User: My target is the UPF0102 protein MM35RIKEN_05680 from Bacillota, or possibly one domain of it: MSRSVGTWGEAQVANYLRQKKFRLVAHSYRCRFGEIDLIAMDGNTLCFVEVKTRSNLSVGLPRDYVTAAKRERIRKTALFYLSEKNLDCPVRFDVAEVYRGADGGVARITYMKNAFEVEAN

My starting binder is this nanobody: QVQLVETGGGLVQAGGSLRLSCAASGNISSSQVMGWYRQAPGKQRELVAAIIDEIDFIYADSVQGRFTISRDNAKNAVYLQMNSLTPEDTAVYFCNAMNLGYRDNGGLQNYWGQGTQVTVSS

Structure prediction before any mutation:
């Protein structure tokens, strides 16, 4: 998917999370170790969110999981964020899938809390 | 549990150098983030330097080029070499170990030392 389609998906998930009373903290957070699509607070829990934009034609197909390589980049980026912001709070790694309909709108959002773990090993 | 003990603080003249040491005990991994923070009177604690892994380091802009963080995995120790010290570096320096692990269901574990005072006189 192109960058502009990914940016649309991130915006849709951000709107979805606001409706769910999350507090958005950052969008497209980057450092030299990697990138995190969205960072948001769910109550007292800091959520690092991976956003996947999918076509409506892929509804019902097996989900792509976050690969080990991607989890490692996310781990380092999250650690950088936490260190730089001097944060000491519960954290969680979530996945949001956004399905784009034929009219260009949101056909479906599937939000998966605690969708993957990162290991400090 | 991880326990962290800092040593090496003290009084030094501006322009001088100090080396801080942090000995870690308990179950600590070479991939765990180790670092140094500092807190000056009336200020919030701030990141000074961190080692994310063998080759990935973070330095605060204010210490870049003057301070060097290093790690000795055989001794479970992390060090902060502080050169060209100024009175602005006066603070309590804290060793930190940070872990994102499955023990907390993807949560954050922070371990802190007791701190060591660094005082830089003009």
């Amino acid at each position: 998917m192109s960058r502009s389609v990914g940016t649309w998906g991130e915006a849709q998930v951000a709107n979805y999370l606001r409706q769910k009373k999350f507090r958005l903290v950052a969008h497209s957070y980057r450092c030299r170790f990697g990138e995190i699509d969205l960072i948001a607070m769910d109550g007292n829990t800091l959520c690092f969110v991976e956003v996947k934009t999918r076509s409506n034609l892929s509804v019902g197909l097996p989900r792509d999981y976050v690969t080990a390589a991607k989890r490692e980049r996310i781990r380092k980026t999250a650690l950088f964020y936490l260190s730089e912001k001097n944060l000491d709070c519960p954290v969680r790694f979530d996945v949001a899938e956004v399905y784009r309909g034929a009219d260009g709108g949101v056909a479906r959002i599937t939000y998966m809390k605690n969708a993957f773990e990162v290991e400090a090993n | 549990q991880v326990q962290l003990v800092e040593t090496g603080g003290g009084l030094v003249q501006a322009g001088g150098s100090l080396r801080l040491s942090c000995a870690a005990s308990g179950n600590i991994s070479s991939s765990q983030v180790m670092g140094w923070y500092r807190q000056a009177p009336g200020k919030q604690r701030e990141l000074v330097a961190a080692i994310i892994d063998e080759i990935d380091f973070i330095y605060a802009d204010s210490v870049q080029g003057r301070f060097t963080i290093s790690r000795d995995n055989a001794k479970n120790a992390v060090y902060l070499q502080m050169n060209s010290l100024t009175p602005e570096d006066t603070a309590v320096y804290f060793c930190n170990a940070m872990n994102l692990g499955y023990r907390d269901n993807g949560g954050l574990q922070n371990y802190w030392g007791q701190g060591t005072q660094v005082t830089v006189s003009s």

Where does it sit?

Advisor: The site centers on a target helix running through Arg75, Lys76, Leu79, Phe80, Leu82 and Ser83. Around it lie the target's strand residues Val91 and Phe93 and loops carrying Arg32, Phe33, Asn86 to Pro90, and Glu117 to Ala120. Numbering is sequential along each chain and follows no antibody scheme. All structures and effects on binding here are computed estimates, untested by experiment.

User: Taking the starting nanobody as the running best, what do Gly106→Asp, Gly107→Lys and Leu108→Tyr do together?

Advisor: They rank far worse. In the binder's CDR3 loop, Leu108 rests against target Leu82, Asp88 and Val91, and both glycines graze Val91. The variant has no reliable pose, so crowding by three larger side chains is only a possible explanation.

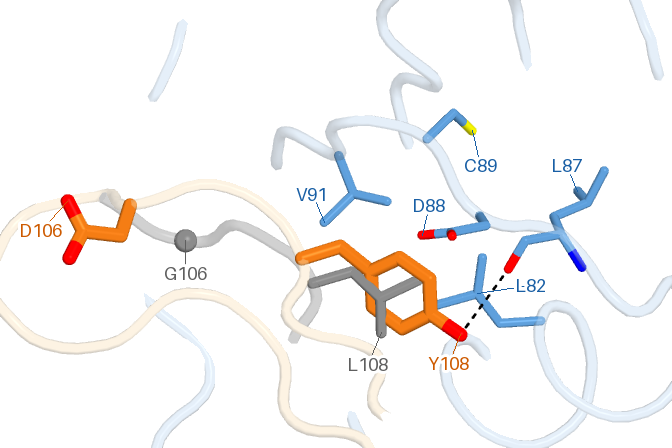
Binder mutations Leu108→Tyr and Gly106→Asp, with old side chains gray, new ones orange, and target residues including Leu82, Asp88 and Val91 blue. Throughout, dashed lines are the polar contacts of just the one model drawn; the text follows the consensus of the predictions, so the two can differ.

User: What about Leu100→Ala with Asn105→Ile?

Advisor: This CDR3 pair is predicted to be very damaging. Binder Leu100 nestles among target Leu79, Leu82 and Val118, whereas alanine hardly reaches that hydrophobic patch. Binder Leu108 also loses target Leu82, and the new isoleucine only brushes target Asn114. Lost packing is the likely cost, though neither mutation is isolated.

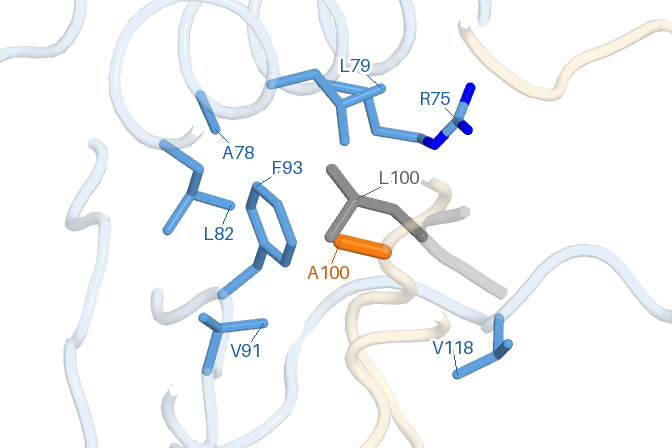
Leu100→Ala beside target Leu79, Leu82, Val91, Phe93 and Val118.

User: And Ile58→Leu with Gly106→Tyr?

Advisor: That ranks about the same, so the running best stays. Either side chain at CDR2 position 58 lies against target Phe80, and the tyrosine reaches target Pro90. Gains may offset losses: binder Ala50 picks up target Phe80, for example, while binder Asp53 loses its salt bridge to target Lys76.

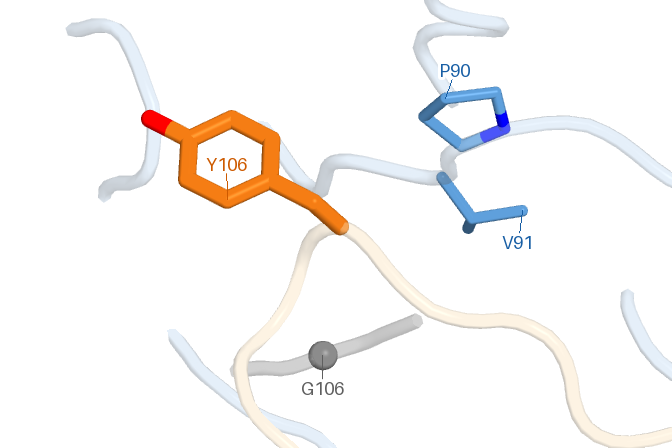
Gly106→Tyr near target Pro90 and Val91, with the old binder laid onto the new pose.

User: How do Leu100→Phe, Gly106→Arg and Leu108→Ile fare?

Advisor: They are predicted to be tolerated, with no gain, and are not kept. Binder Phe100 retains leucine's partners and adds target Val91 and Phe93. Binder Ile108 keeps its packing and gains a backbone hydrogen bond with target Cys89, while the arginine only skims the surface. The patch appears to accept an aromatic ring, but extra contacts need not improve a design.

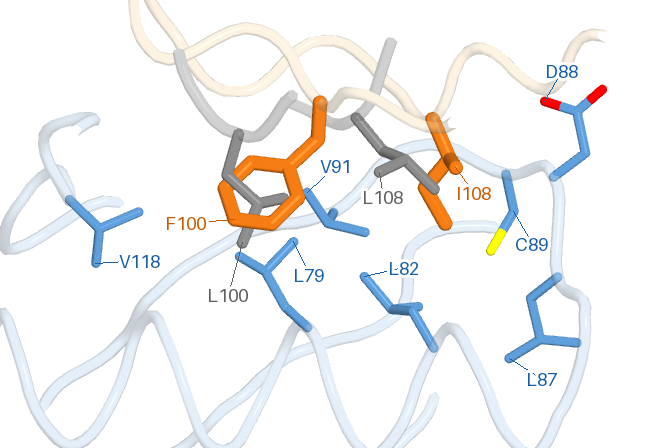
Leu100→Phe and Leu108→Ile among target Leu79, Leu82, Cys89, Val91 and Val118.

User: What happens with Leu100→Ser and Leu108→Tyr?

Advisor: The design ranks far worse. Both binder leucines normally meet target Leu82, and the variant cannot be placed with confidence. A small polar serine plausibly suits this greasy surface poorly, and tyrosine may be too bulky, but their effects cannot be separated.

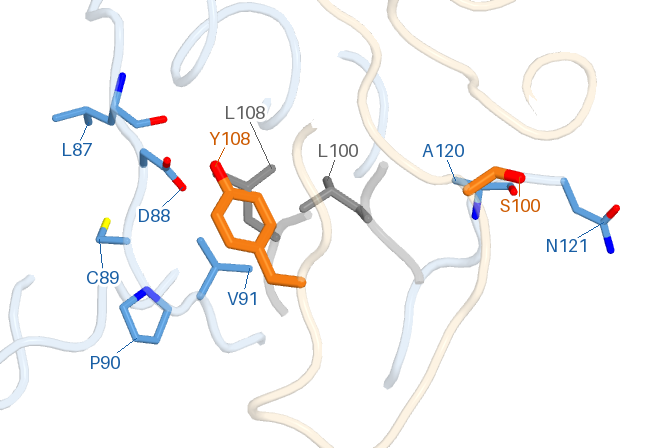
Leu100→Ser and Leu108→Tyr laid onto the earlier design's pose, near target Leu87, Asp88, Pro90 and Val91.

User: And Leu100→Met alone?

Advisor: It is predicted to be strongly damaging. Leucine's fit against target Leu79, Leu82 and Val118 gives way to an uncertain pose. Methionine is also hydrophobic, so shape or rigidity probably matters here too.

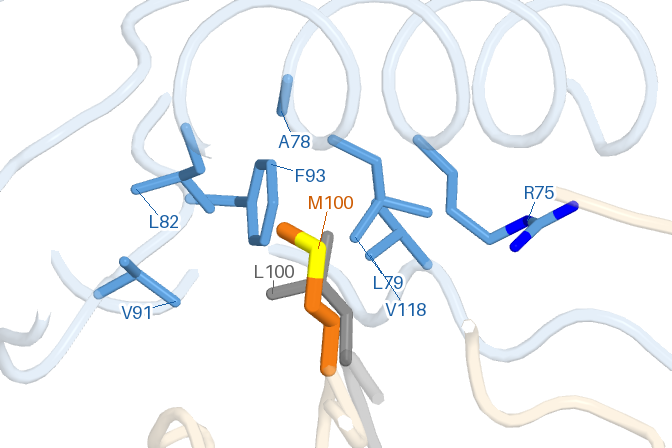
Leu100→Met beside target Leu79, Leu82, Phe93 and Val118.

User: What about Met98→Trp with Asn99→Leu?

Advisor: This trial ranks far worse. In CDR3, Met98 lies on target Leu79 and Leu82, while binder Asn99 just grazes target Ala120. No dependable pose emerges for the variant. Tryptophan may be too large beside the helix, or losing the asparagine may alter the loop.

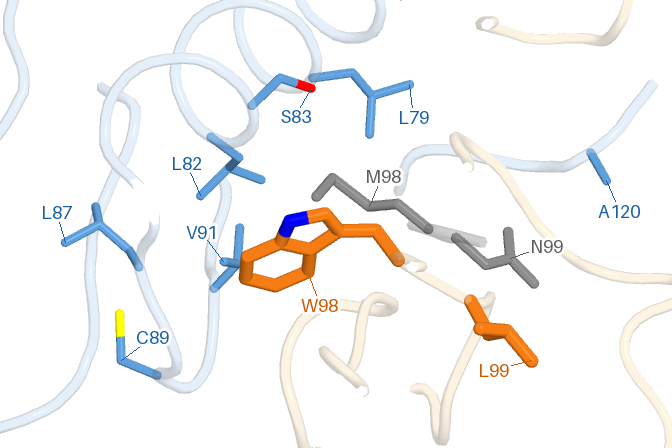
Met98→Trp and Asn99→Leu near target Leu79, Leu82, Ser83 and Ala120.

User: What does Asp56→Glu do?

Advisor: It ranks better and becomes the running best. This CDR2 residue stays against target Phe33 but loses its salt bridge to target Lys76 in this model. Meanwhile, binder Gln32 gains a hydrogen bond to target Arg75 and contacts with target Leu79 and Ala120. The local contacts do not explain the gain, which may come from a shift in how the binder sits.

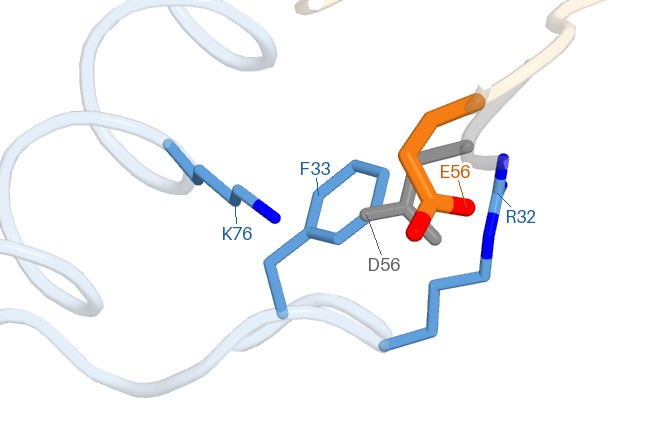
Asp56→Glu beside target Arg32, Phe33 and Lys76.

User: On that design, what about Met98→Arg, Tyr102→Thr and Asn110→Val?

Advisor: The set is predicted to be advantageous, and all three join Glu56 in the running best. Binder Arg98 trades methionine's packing on target Leu79 and Leu82 for hydrogen bonds to target Asn86 and the Leu87 backbone, still touching Ser83. A long hydrogen-bond donor plausibly suits the end of a helix, where carbonyls are often exposed.

Binder Val110 stays on target Asp88 but loses asparagine's bond to the target Leu87 backbone. Binder Thr102 brushes target Glu119, where tyrosine has no steady partner. No single mutation can take the credit.

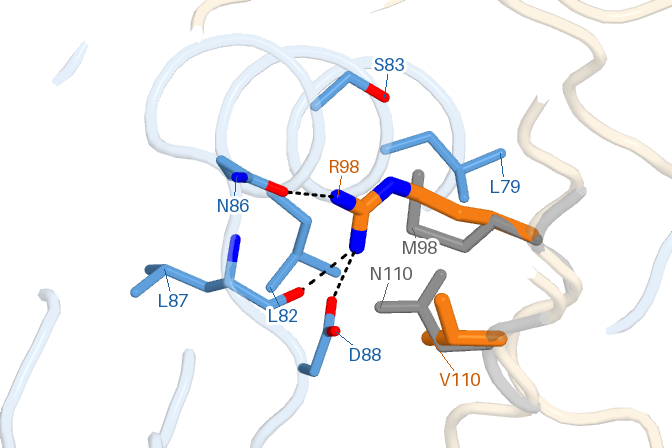
Met98→Arg and Asn110→Val with target Ser83, Asn86, Leu87 and Asp88.

User: How does Phe57→Pro compare?

Advisor: It ranks level with the running best and is not adopted. Binder position 57 hydrogen-bonds to target Arg32 through its backbone, and proline preserves that bond, which suggests the aromatic ring is dispensable.

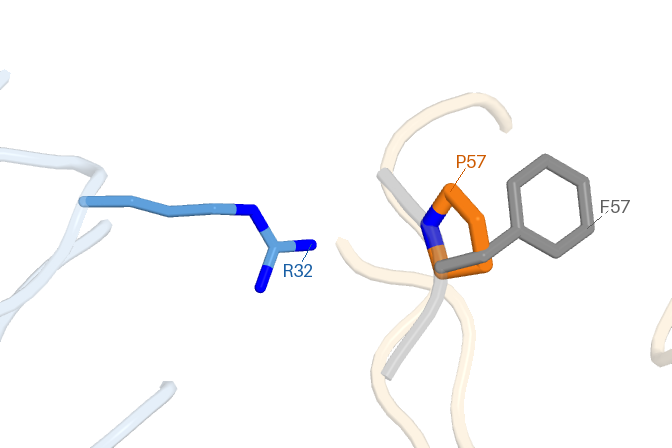
Phe57→Pro beside target Arg32.

User: And Phe57→Ser with Gly106→Val?

Advisor: Together they rank worse. The backbone bond to target Arg32 survives, and valine loses only glycine's faint touch on target Val91. These contacts do not explain the drop.

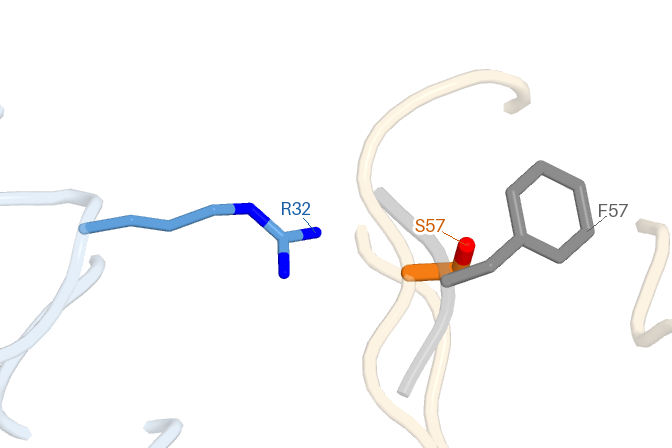
Phe57→Ser beside target Arg32.

User: What comes of Asp53→Asn with Arg98→Ser?

Advisor: The pair is predicted to be severely damaging. In the running best, binder Asp53 forms salt bridges with target Arg75 and Lys76, despite the nearby like charge of target Glu72. Asparagine removes the charge, and serine is probably too short for arginine's bonds to target Asn86 and Leu87. Either loss could matter, but there is no trustworthy pose to check.

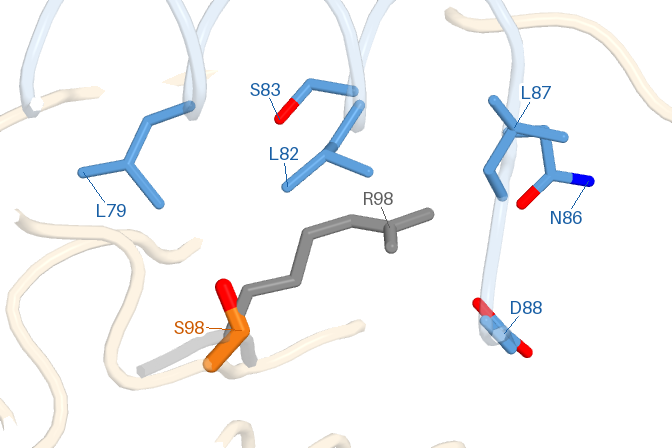
Arg98→Ser laid onto the earlier design's pose, near target Ser83, Asn86 and Leu87.

User: What about Leu100→Glu, Gly101→Thr and Thr102→Ile?

Advisor: That combination ranks far worse. Binder Glu100 keeps target Arg75 and Val118 but loses Leu79, Val91 and Phe93. Binder Ile102 reaches target Phe93 and Val118, binder Thr101 has no steady partner, and binder Arg98 loses its bond to target Asn86. Placing a charge against the hydrophobic patch is a likely contributor.

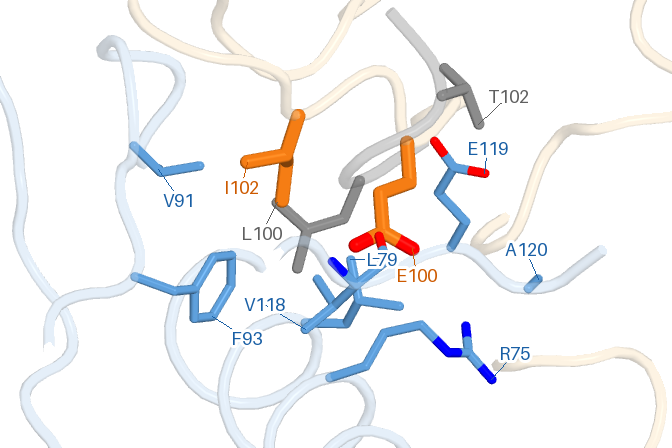
Leu100→Glu and Thr102→Ile among target Arg75, Leu79, Phe93 and Val118.

User: And Glu56→Asp, Ile58→Val and Val110→Thr?

Advisor: These are predicted to be tolerated, ranking about the same, so the running best stands. Binder Asp56 keeps target Phe33 and the Lys76 salt bridge, which glutamate also makes in the running best, and adds packing on target Lys76 and Phe80. Binder Val58 still meets target Phe80, and binder Thr110 adds a hydrogen bond to target Asp88, without net benefit.

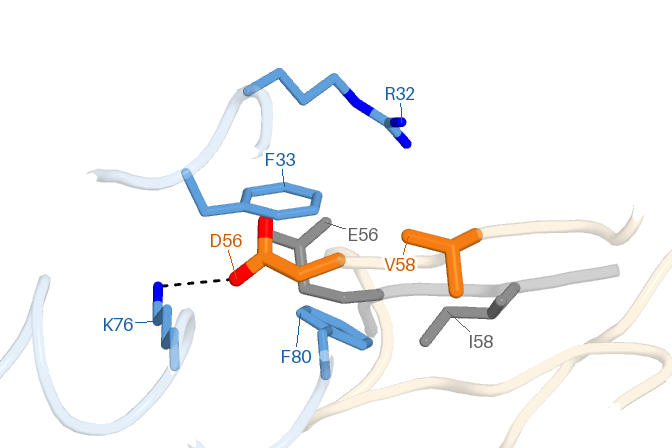
Glu56→Asp and Ile58→Val with target Arg32, Phe33, Lys76 and Phe80.

User: What about Glu56→Asp with Asp104→Tyr?

Advisor: This ranks better, and both mutations enter the running best. Binder Asp56 again lies against target Phe33, Lys76 and Phe80 with the salt bridge intact. In CDR3, Tyr104 has no steady contact, whereas the aspartate it replaces grazes target Glu117. Relief of repulsion between those acids is plausible, especially as the previous trial restores Asp56 without a gain, but neither mutation is tested alone on this design.

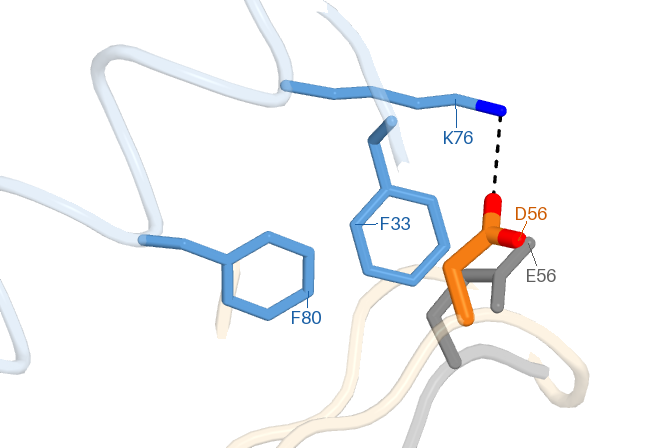
Glu56→Asp beside target Phe33, Lys76 and Phe80.

User: What does Ala50→Val do?

Advisor: It is predicted to be damaging. Ala50 in CDR2 sits against target Phe80, yet the larger valine makes no steady contact, and binder framework residue Leu47 loses target Ser83 and Glu84. Added bulk may nudge this face of the binder off the helix.

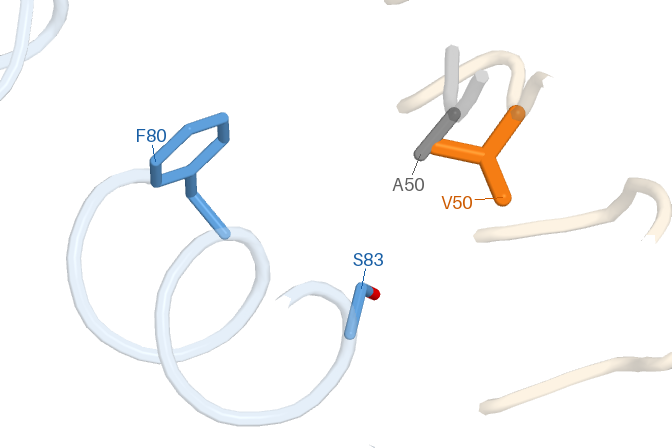
Ala50→Val near target Phe80 and Ser83.

User: And Ala50→Leu with Leu100→Met?

Advisor: The pair ranks worse. Binder Leu50 reaches target Phe80 and Ser83, and binder Met100 adds target Ala78, Leu82 and Val91 to leucine's partners. However, binder Leu47 again loses the helix, and binder Tyr37 loses its packing on target Ser83. That fits crowding at position 50, though methionine, damaging alone earlier, may share the blame.

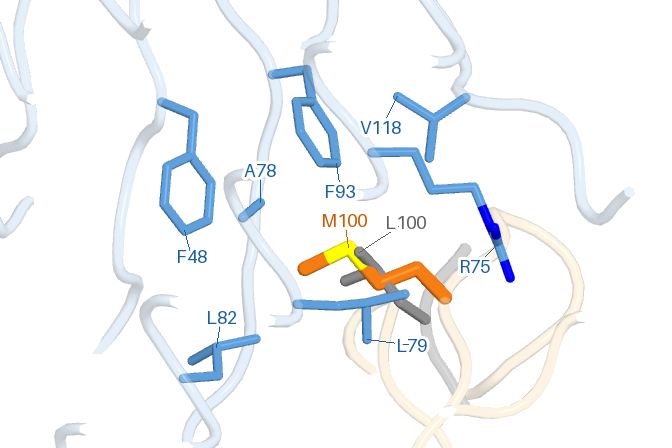
Leu100→Met among target Ala78, Leu79, Leu82, Phe93 and Val118.

User: Which design is best overall?

Advisor: It carries Met98→Arg, Tyr102→Thr, Asp104→Tyr and Asn110→Val, with position 56 back at aspartate: QVQLVETGGGLVQAGGSLRLSCAASGNISSSQVMGWYRQAPGKQRELVAAIIDEIDFIYADSVQGRFTISRDNAKNAVYLQMNSLTPEDTAVYFCNARNLGTRYNGGLQVYWGQGTQVTVSS

It ranks far better than the start, and its interface is predicted with confidence.

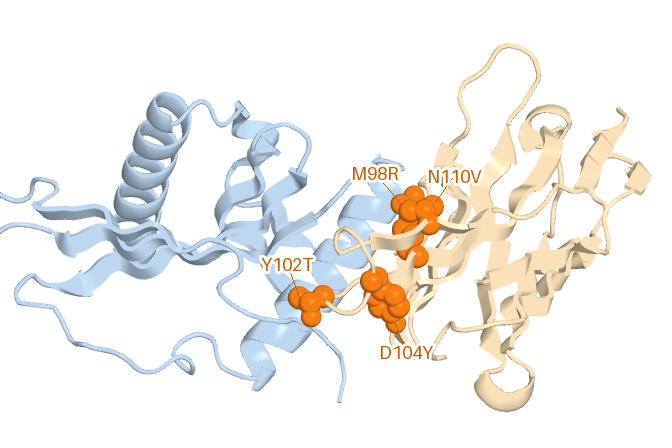
The final complex, with the target pale blue, the binder pale orange and side chains that differ from the start as orange spheres.

User: So what does this target want from a binder?

Advisor: The predictions favor a hydrophobic center with polar edges. Binder Leu100 covers target Leu79, Phe93 and Val118, while binder Leu108 covers target Leu82 and Val91. Phenylalanine and isoleucine, respectively, are tolerated in combination. Target Phe80 is best met by a small Ala50 and aliphatic side chains at binder positions 52 and 58, with framework Tyr37 and Leu47 resting on target Ser83.

At the edges, they favor acids at binder positions 53 and 56 near target Arg75 and Lys76, and a backbone bond from binder position 57 to target Arg32. The best design also has Arg98 bonding to target Asn86 and nearby backbone, Thr102 bonding to target Glu119, Val110 on target Asp88 and an uncharged residue at 104, although these gains come only in groups.

The predictions argue against enlarging binder Ala50 or putting methionine at 100. With less certainty, because other mutations accompany them, they also disfavor small or charged residues at binder position 100, tyrosine at 108, and tryptophan or serine at 98.